# Mutating a minibinder against a Schistosoma tyrosine phosphatase domain protein

The target is a tyrosine-protein phosphatase domain-containing protein from Schistosoma.

Target sequence: MNVCEYIVTRHPLGNSVTEFWKVVWDANSSLIVCLSDQNLLPFWPDEVEQTRTIGWLHINFARMDQCGDSLVRFQFLLTSDREDYALACTLLHFNAWPSIDLENPHESRIASDLLELATHLANDNPEFSNSSAPIVLVDNPNESL

Starting binder: SVDMKKYENKLKNLLKKGATLSAYNILLIEFLQDLAKVKSKKIKKKNAKQFIKLYKKFVKMAQ

Computed backbone of the complex, before any changes:
């Protein structure tokens, strides 16, 4: 049965981006859930950049889908100069969660986006070859607690 | 439907032990995995709203 393990990290910036993607590669993780604010600099490539290269590791943009007001789904193919194996990786960026105001009147909209996120969590997990690999959870570096 | 008492109890435990925000966010992901198993969209949305209310309550209490 699926015993889910997590690698939890804060939104990587600057030189931490290199170590982040190496961890994803080494852990064989195919699913990243990113809860950071949309104002933080993406650590992943988009359609314009196409590929982000980190030494021997290449993060290749494949597609992007807007799945709700606050949810964007990215698909990457990670390739290596050192190995013939490639890793398909999905990033689910849910940017409404870190800014949840306890008095925010948009709770119904957030609930709808959570349903979309739940759907993608279920679908993206079964489609990857290693169901025992951890989900990488990226937290907002917010200090609210 | 999702067992919301289970999640309320888990949130109570996180508050009691002074857990970090990361632990609350892991609980969110666990909830969403359970939520994905619910077949009714109406019940899914109800459970999601219930979790948002519980999460906000306990995070506010932790501050």
């Amino acid at each position: 049965m699926n015993v889910c393990e997590y690698i939890v990290t804060r939104h990587p910036l600057g030189n931490s981006v290199t170590e982040f993607w190496k961890v994803v590669w080494d852990a064989n993780s195919s699913l990243i859930v990113c809860l950071s604010d949309q104002n933080l600099l993406p650590f992943w490539p988009d359609e314009v950049e196409q590929t982000r290269t980190i030494g021997w590791l290449h993060i290749n943009f494949a597609r992007m889908d807007q799945c709700g007001d606050s949810l964007v789904r990215f698909q990457f193919l990670l390739t290596s100069d050192r190995e013939d194996y490639a890793l398909a990786c999905t990033l689910l960026h849910f940017n409404a969660w870190p800014s949840i105001d306890l008095e925010n009147p948009h709770e119904s909209r957030i609930a709808s986006d959570l349903l979309e996120l739940a759907t993608h969590l279920a679908n993206d997990n079964p489609e990857f070859s290693n169901s025992s690999a951890p989900i990488v959870l990226v937290d907002n570096p917010n200090e609210s607690l | 439907s999702v067992d919301m008492k289970k999640y309320e109890n888990k949130l109570k435990n996180l508050l009691k032990k002074g857990a970090t925000l990361s632990a609350y966010n892991i609980l969110l992901i666990e909830f969403l995995q359970d939520l994905a198993k619910v077949k009714s969209k109406k019940i899914k949305k109800k459970n999601a709203k219930q979790f948002i209310k519980l999460y906000k309550k306990f995070v506010k209490m932790a501050q």

All structures are predicted, and every verdict on binding rests on their computed interfaces, not on measurement.

## L28V and I29F

Problem: What happens when L28V and I29F enter the binder's helix 2?

Solution: The mutant is predicted to destabilize the complex greatly. In the parent sequence, L28 rests against target W97, and I29 against target Y6, L121 and L137. The mutant cannot be placed reliably, so neither mutation can be singled out.

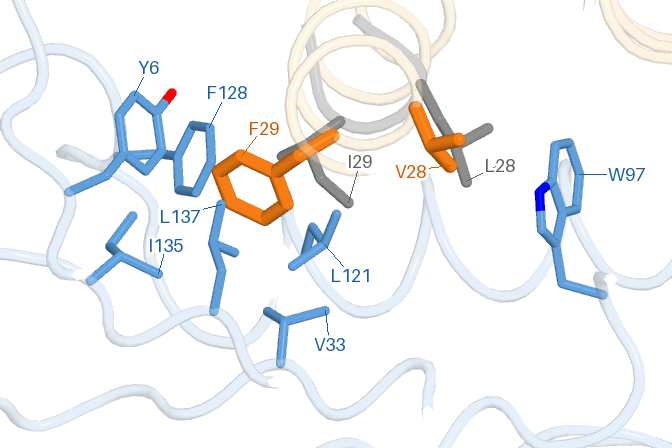
I29F and L28V near target Y6, W97 and L121, with old side chains gray, new ones orange and target residues blue. Throughout, dashed lines are the polar contacts of just the one model drawn; only those that persist from model to model count as bonds in the text.

## I26V and Q33F

Problem: How do I26V and Q33F, also in helix 2, fare?

Solution: They are predicted to stabilize the complex, and both join the parent sequence. V26 keeps target Y6 but loses V8. Position 33 trades a hydrogen bond to target Y6 for contact with L121, N125 and I135. Covering this largely nonpolar patch with a ring plausibly supplies the gain.

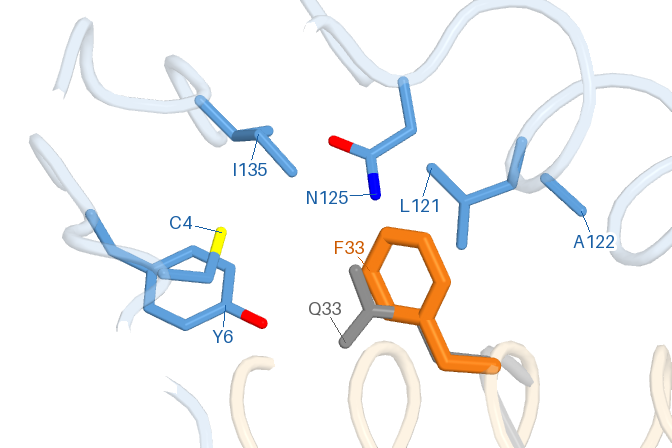
Q33F with target Y6, L121, N125 and I135.

## K45D and F51V

Problem: What follows from K45D and F51V in helix 3?

Solution: A large destabilization is predicted. D45 loses lysine's hydrogen bonds to target S108 and S112, and V51 leaves target W97, as do binder I52 and the hydrogen bond from Y55. Both replacements may simply be too short.

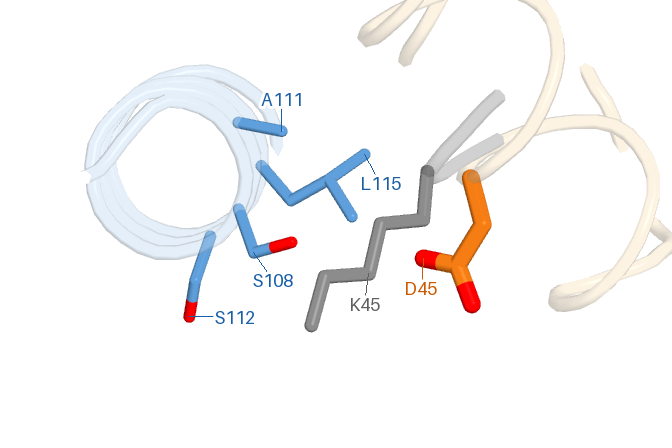
K45D with target S108, S112 and L115.

## F51L and Q63D

Problem: What about F51L, with Q63D at the binder's C-terminus?

Solution: This pair is predicted to destabilize the complex. Neither new residue holds a target contact, and binder Y55 again loses its hydrogen bond to target W97. Since Q63 only grazes the target, the missing ring is the likelier cause.

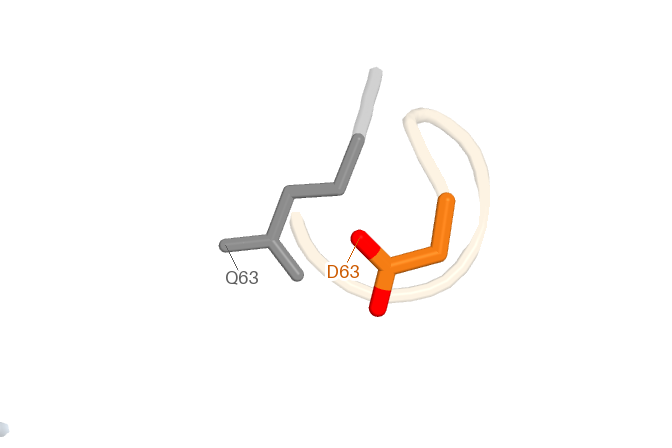
Q63D, with the old binder laid onto the new pose and no target residue close enough to draw.

## S22K and L32W

Problem: How does helix 2 respond to S22K and L32W?

Solution: The complex is predicted to be far less stable. S22 normally hydrogen-bonds to target D139, while L32 nestles among target L114, L117, A118 and L121. Tryptophan may overfill that space, but no dependable pose emerges to show it.

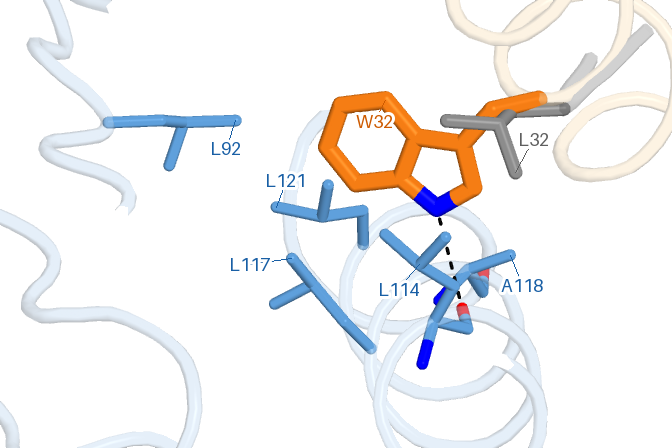
L32W with target L114, L117, A118 and L121.

## D3N and L21I

Problem: What do D3N, near the N-terminus, and L21I, in helix 2, do?

Solution: Predicted stability is essentially unchanged, and the parent sequence stays. Position 3 has no lasting target contact either way. I21 keeps target L145 and adds E143, while binder K56 loses its salt bridge to target E107.

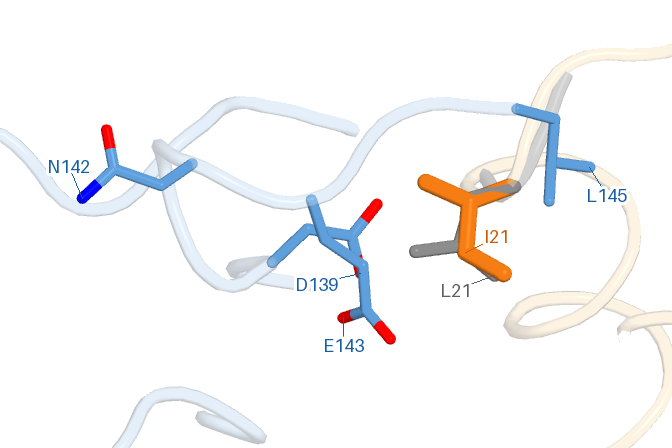
L21I with target E143 and L145.

## K41A, K44H and Y55Q

Problem: What is the effect of K41A, K44H and Y55Q in helix 3?

Solution: Together they are predicted to destabilize the complex severely. A41 gives up only a faint contact, and H44 retains target L115. Q55 still meets target W97 but loses tyrosine's hydrogen bond to it and the contact with I100. Binder K45's hydrogen bonds also vanish, so the damage may be shared.

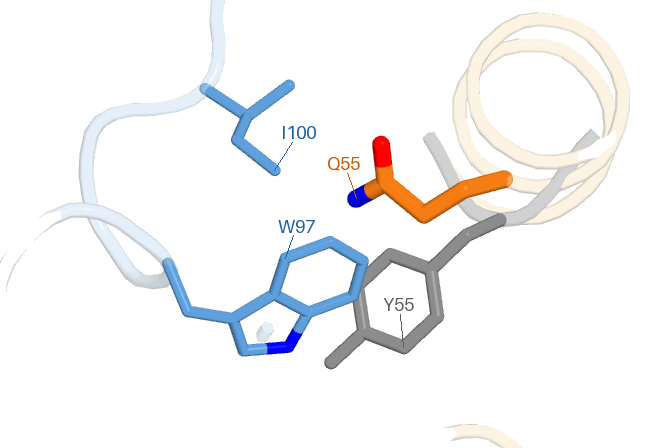
Y55Q with target W97 and I100.

## Y24L, I29A and F33H

Problem: Where do Y24L, I29A and F33H in helix 2 lead?

Solution: They lead to a steep fall in predicted stability. L24 preserves the contact with target L145. A29, however, loses target V33 and L121, and H33 swaps target L121, N125 and I135 for F128. A smaller side chain and a more polar one probably leave the hydrophobic surface poorly covered.

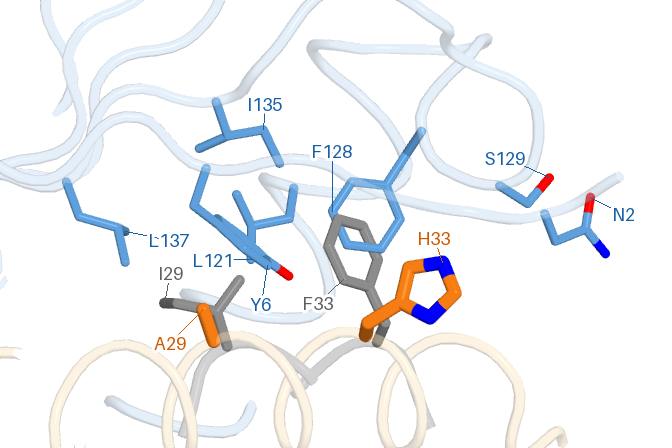
F33H and I29A with target Y6, L121, F128 and I135.

## K45D and Q63L

Problem: How does K45D behave alongside the terminal mutation Q63L?

Solution: The mutant is predicted to destabilize the complex. Aspartate again fails to hydrogen-bond to target S108 and S112, and L63 finds no stable partner. The decline is smaller than with F51V, hinting that position 51 mattered there.

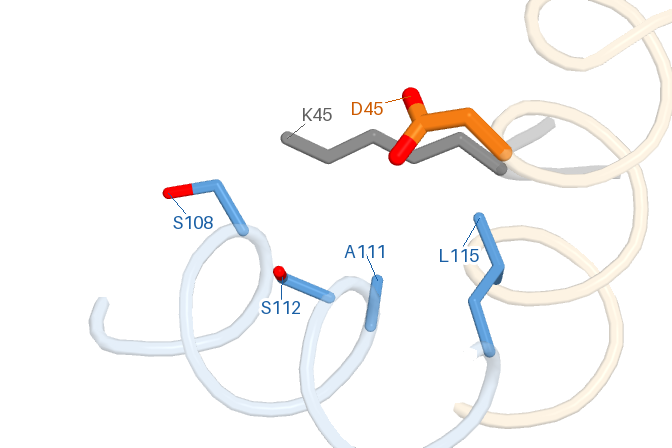
K45D with target S108, A111 and S112.

## L28G, I29Y and K45F

Problem: What comes of L28G and I29Y in helix 2, plus K45F?

Solution: Strong destabilization is the prediction. G28 has no side chain to lay against target W97, and glycine tends to weaken helices. Y29 keeps target L137 and gains L35, but abandons Y6, V33 and L121. F45 touches both target serines yet cannot hydrogen-bond to them through its ring.

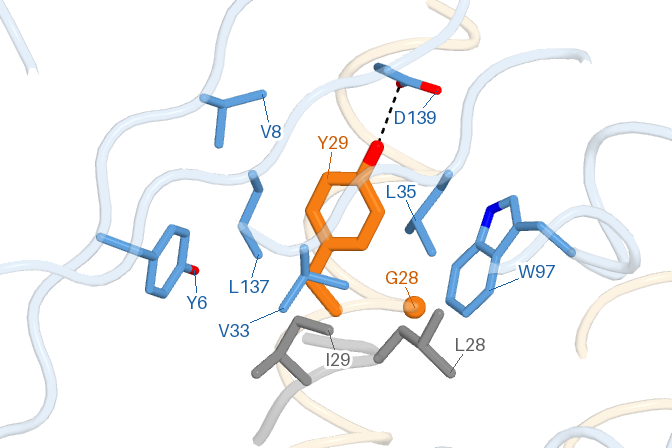
I29Y and L28G with target Y6, L35, W97 and L137.

## A48R and V59I

Problem: How do A48R and V59I in helix 3 compare with the parent sequence?

Solution: They are predicted to destabilize the complex sharply. A48 lies against target A111 and L114, whereas V59 only brushes the target. Arginine probably lacks room between the helices, though the mutant's placement is too uncertain to confirm this.

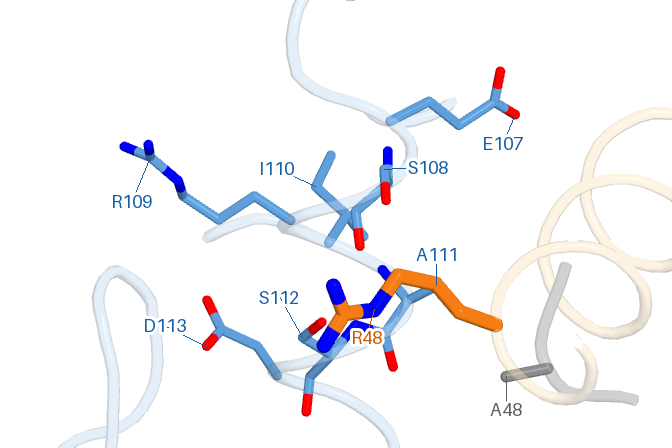
A48R laid onto the earlier design's pose, with target S108, A111 and S112.

## E30D, K49L and K53R

Problem: What does E30D in helix 2 do with K49L and K53R in helix 3?

Solution: The trio is predicted to stabilize the complex and becomes the parent sequence. D30 turns a faint contact with target Y6 into a hydrogen bond. Position 49 moves from target S108 to E107 and A111. R53 forms a salt bridge to target E107, where lysine had no lasting contact. Any of these may contribute.

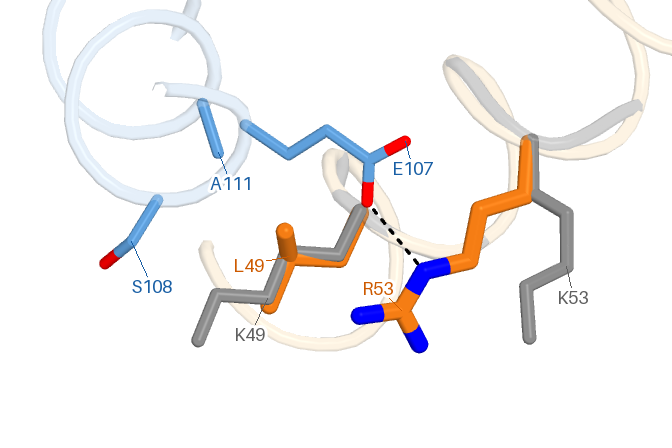
K49L and K53R with target E107, S108 and A111.

## K45N, F51L and K56F

Problem: How does helix 3 take K45N, F51L and K56F?

Solution: The predicted complex is greatly destabilized. N45 loses the bonds to target S108 and S112, and L51 loses a light touch on target W97. F56 keeps target I100 and adds L102, P105 and I110, but forfeits the E107 salt bridge. The extra nonpolar contact apparently cannot compensate.

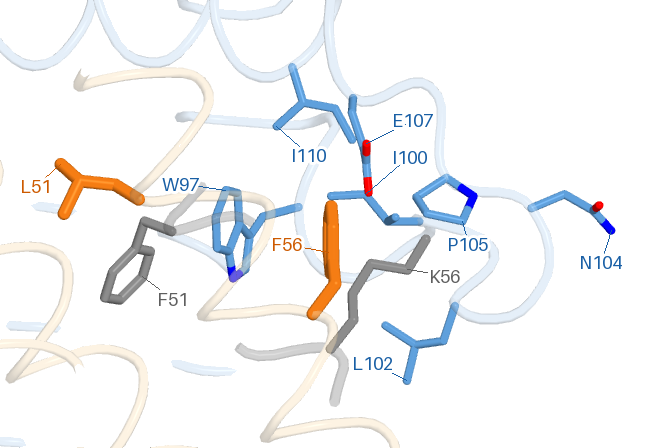
K56F and F51L with target W97, I100, L102 and E107.

## I29F, F33Y and K41R

Problem: What results from I29F and F33Y in helix 2, with K41R?

Solution: These mutations are predicted to destabilize the complex. F29 adds target V33 and L35, Y33 gains a hydrogen bond to target N125, and R41 remains marginal. The contacts do not explain the decline.

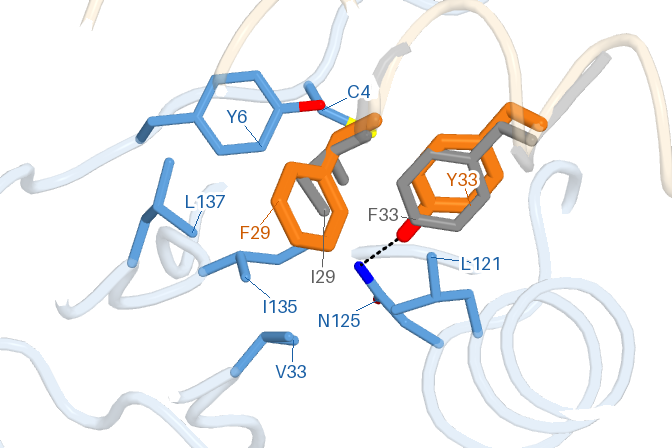
F33Y and I29F with target Y6, V33, L121 and N125.

## Y24W, K45P and A48R

Problem: What if Y24W in helix 2 accompanies K45P and A48R?

Solution: Predicted stability drops heavily. No trustworthy pose shows what becomes of Y24's contact with target L145, or of those at binder positions 45 and 48. Proline may disrupt helix 3, and arginine may again crowd target A111.

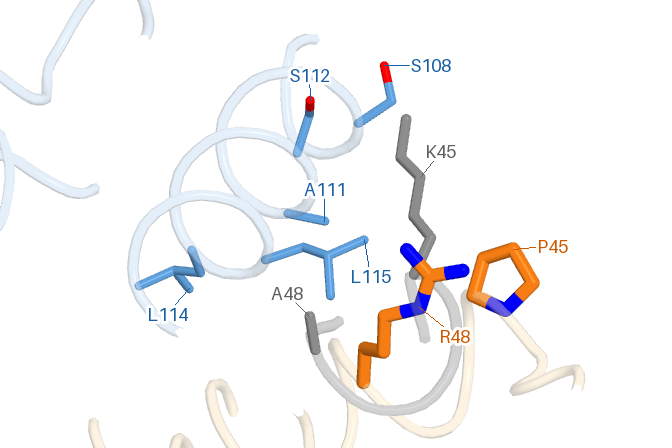
K45P and A48R with target S108, A111, S112 and L114.

## D30E, L49M and Y55D

Problem: How do the reversion D30E and the helix 3 mutations L49M and Y55D fare?

Solution: They are predicted to destabilize the complex substantially. E30 loses the hydrogen bond to target Y6, while M49 keeps leucine's partners and adds target S108. D55, like Q55, loses target I100 and the hydrogen bond to W97, suggesting that tyrosine's length and ring matter.

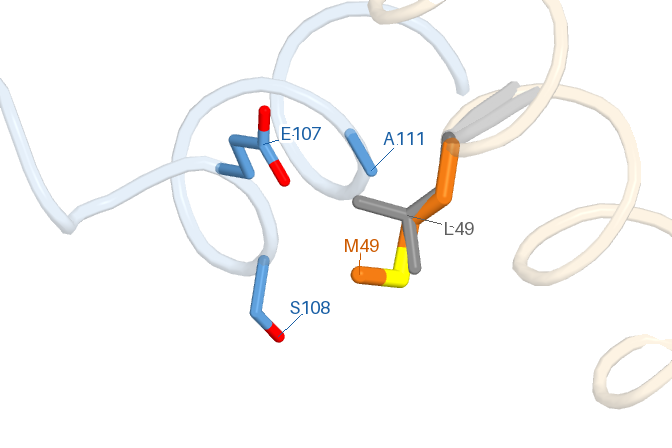
L49M with target E107, S108 and A111.

## L32I, F51L and R53A

Problem: What happens with L32I in helix 2 and F51L and R53A in helix 3?

Solution: A major destabilization is predicted. I32 retains leucine's partners and adds target W97, but A53 cannot form the salt bridge to target E107. With L51 present, binder I52 also leaves target W97. F51 may help position its neighbors, although it is never mutated alone.

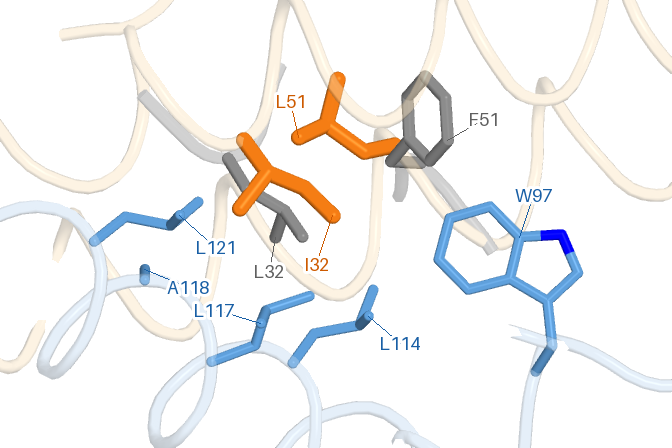
L32I and F51L with target W97, L114 and L121.

## L35Y, K45S and K56L

Problem: What is the effect of L35Y in helix 2 with K45S and K56L?

Solution: The mutant is predicted to destabilize the complex greatly. Y35 adds target L115 to A118, S45 loses both serine bonds, and L56 exchanges target I100 and E107 for L114. The binder shifts, perhaps for want of its lysine anchors, and its N25 no longer hydrogen-bonds to target W97.

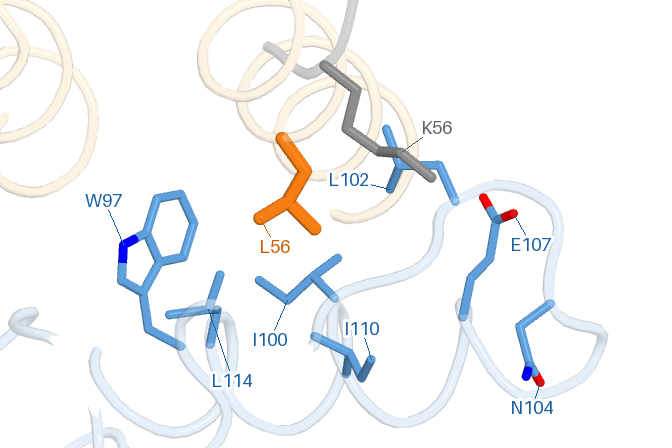
K56L with target I100, E107 and L114.

## What this target wants

The best design carries I26V, E30D, Q33F, K49L and K53R. It is predicted to form a far more stable complex than the starting binder, with a confidently modelled interface.

Final binder: SVDMKKYENKLKNLLKKGATLSAYNVLLIDFLFDLAKVKSKKIKKKNALQFIRLYKKFVKMAQ

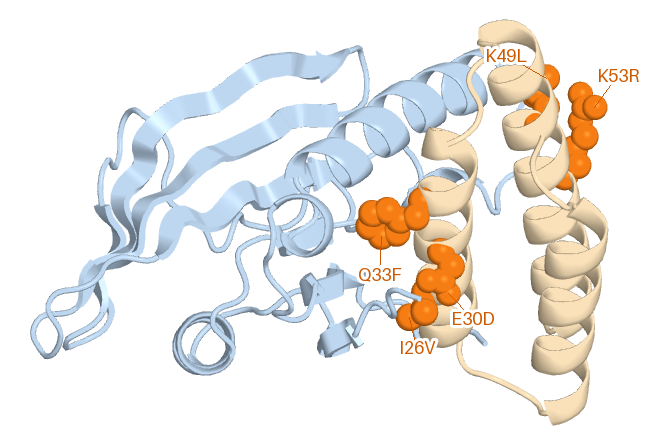
The final complex, with the target pale blue, the binder pale orange and side chains that differ from the start as orange spheres.

The predictions favor a hydrophobic center: medium aliphatic side chains at binder positions 28, 29, 32 and 52, and phenylalanine at 33, covering target W97, L114, L121 and their neighbors. They also favor a small A48 against target A111, and aromatic F51 and Y55 beside target W97.

Around that center, the favored design uses polar side chains with suitable reach. Binder S22 and N25 bond to target D139, D30 to target Y6, and K45 to target S108 and S112, while R53 and K56 pair with target E107.

The predictions argue against bulk at binder positions 32 and 48, shrinking or enlarging I29, removing the rings at 51 and 55, and replacing K45 or K56. Because every mutant combines mutations, these preferences remain inferences.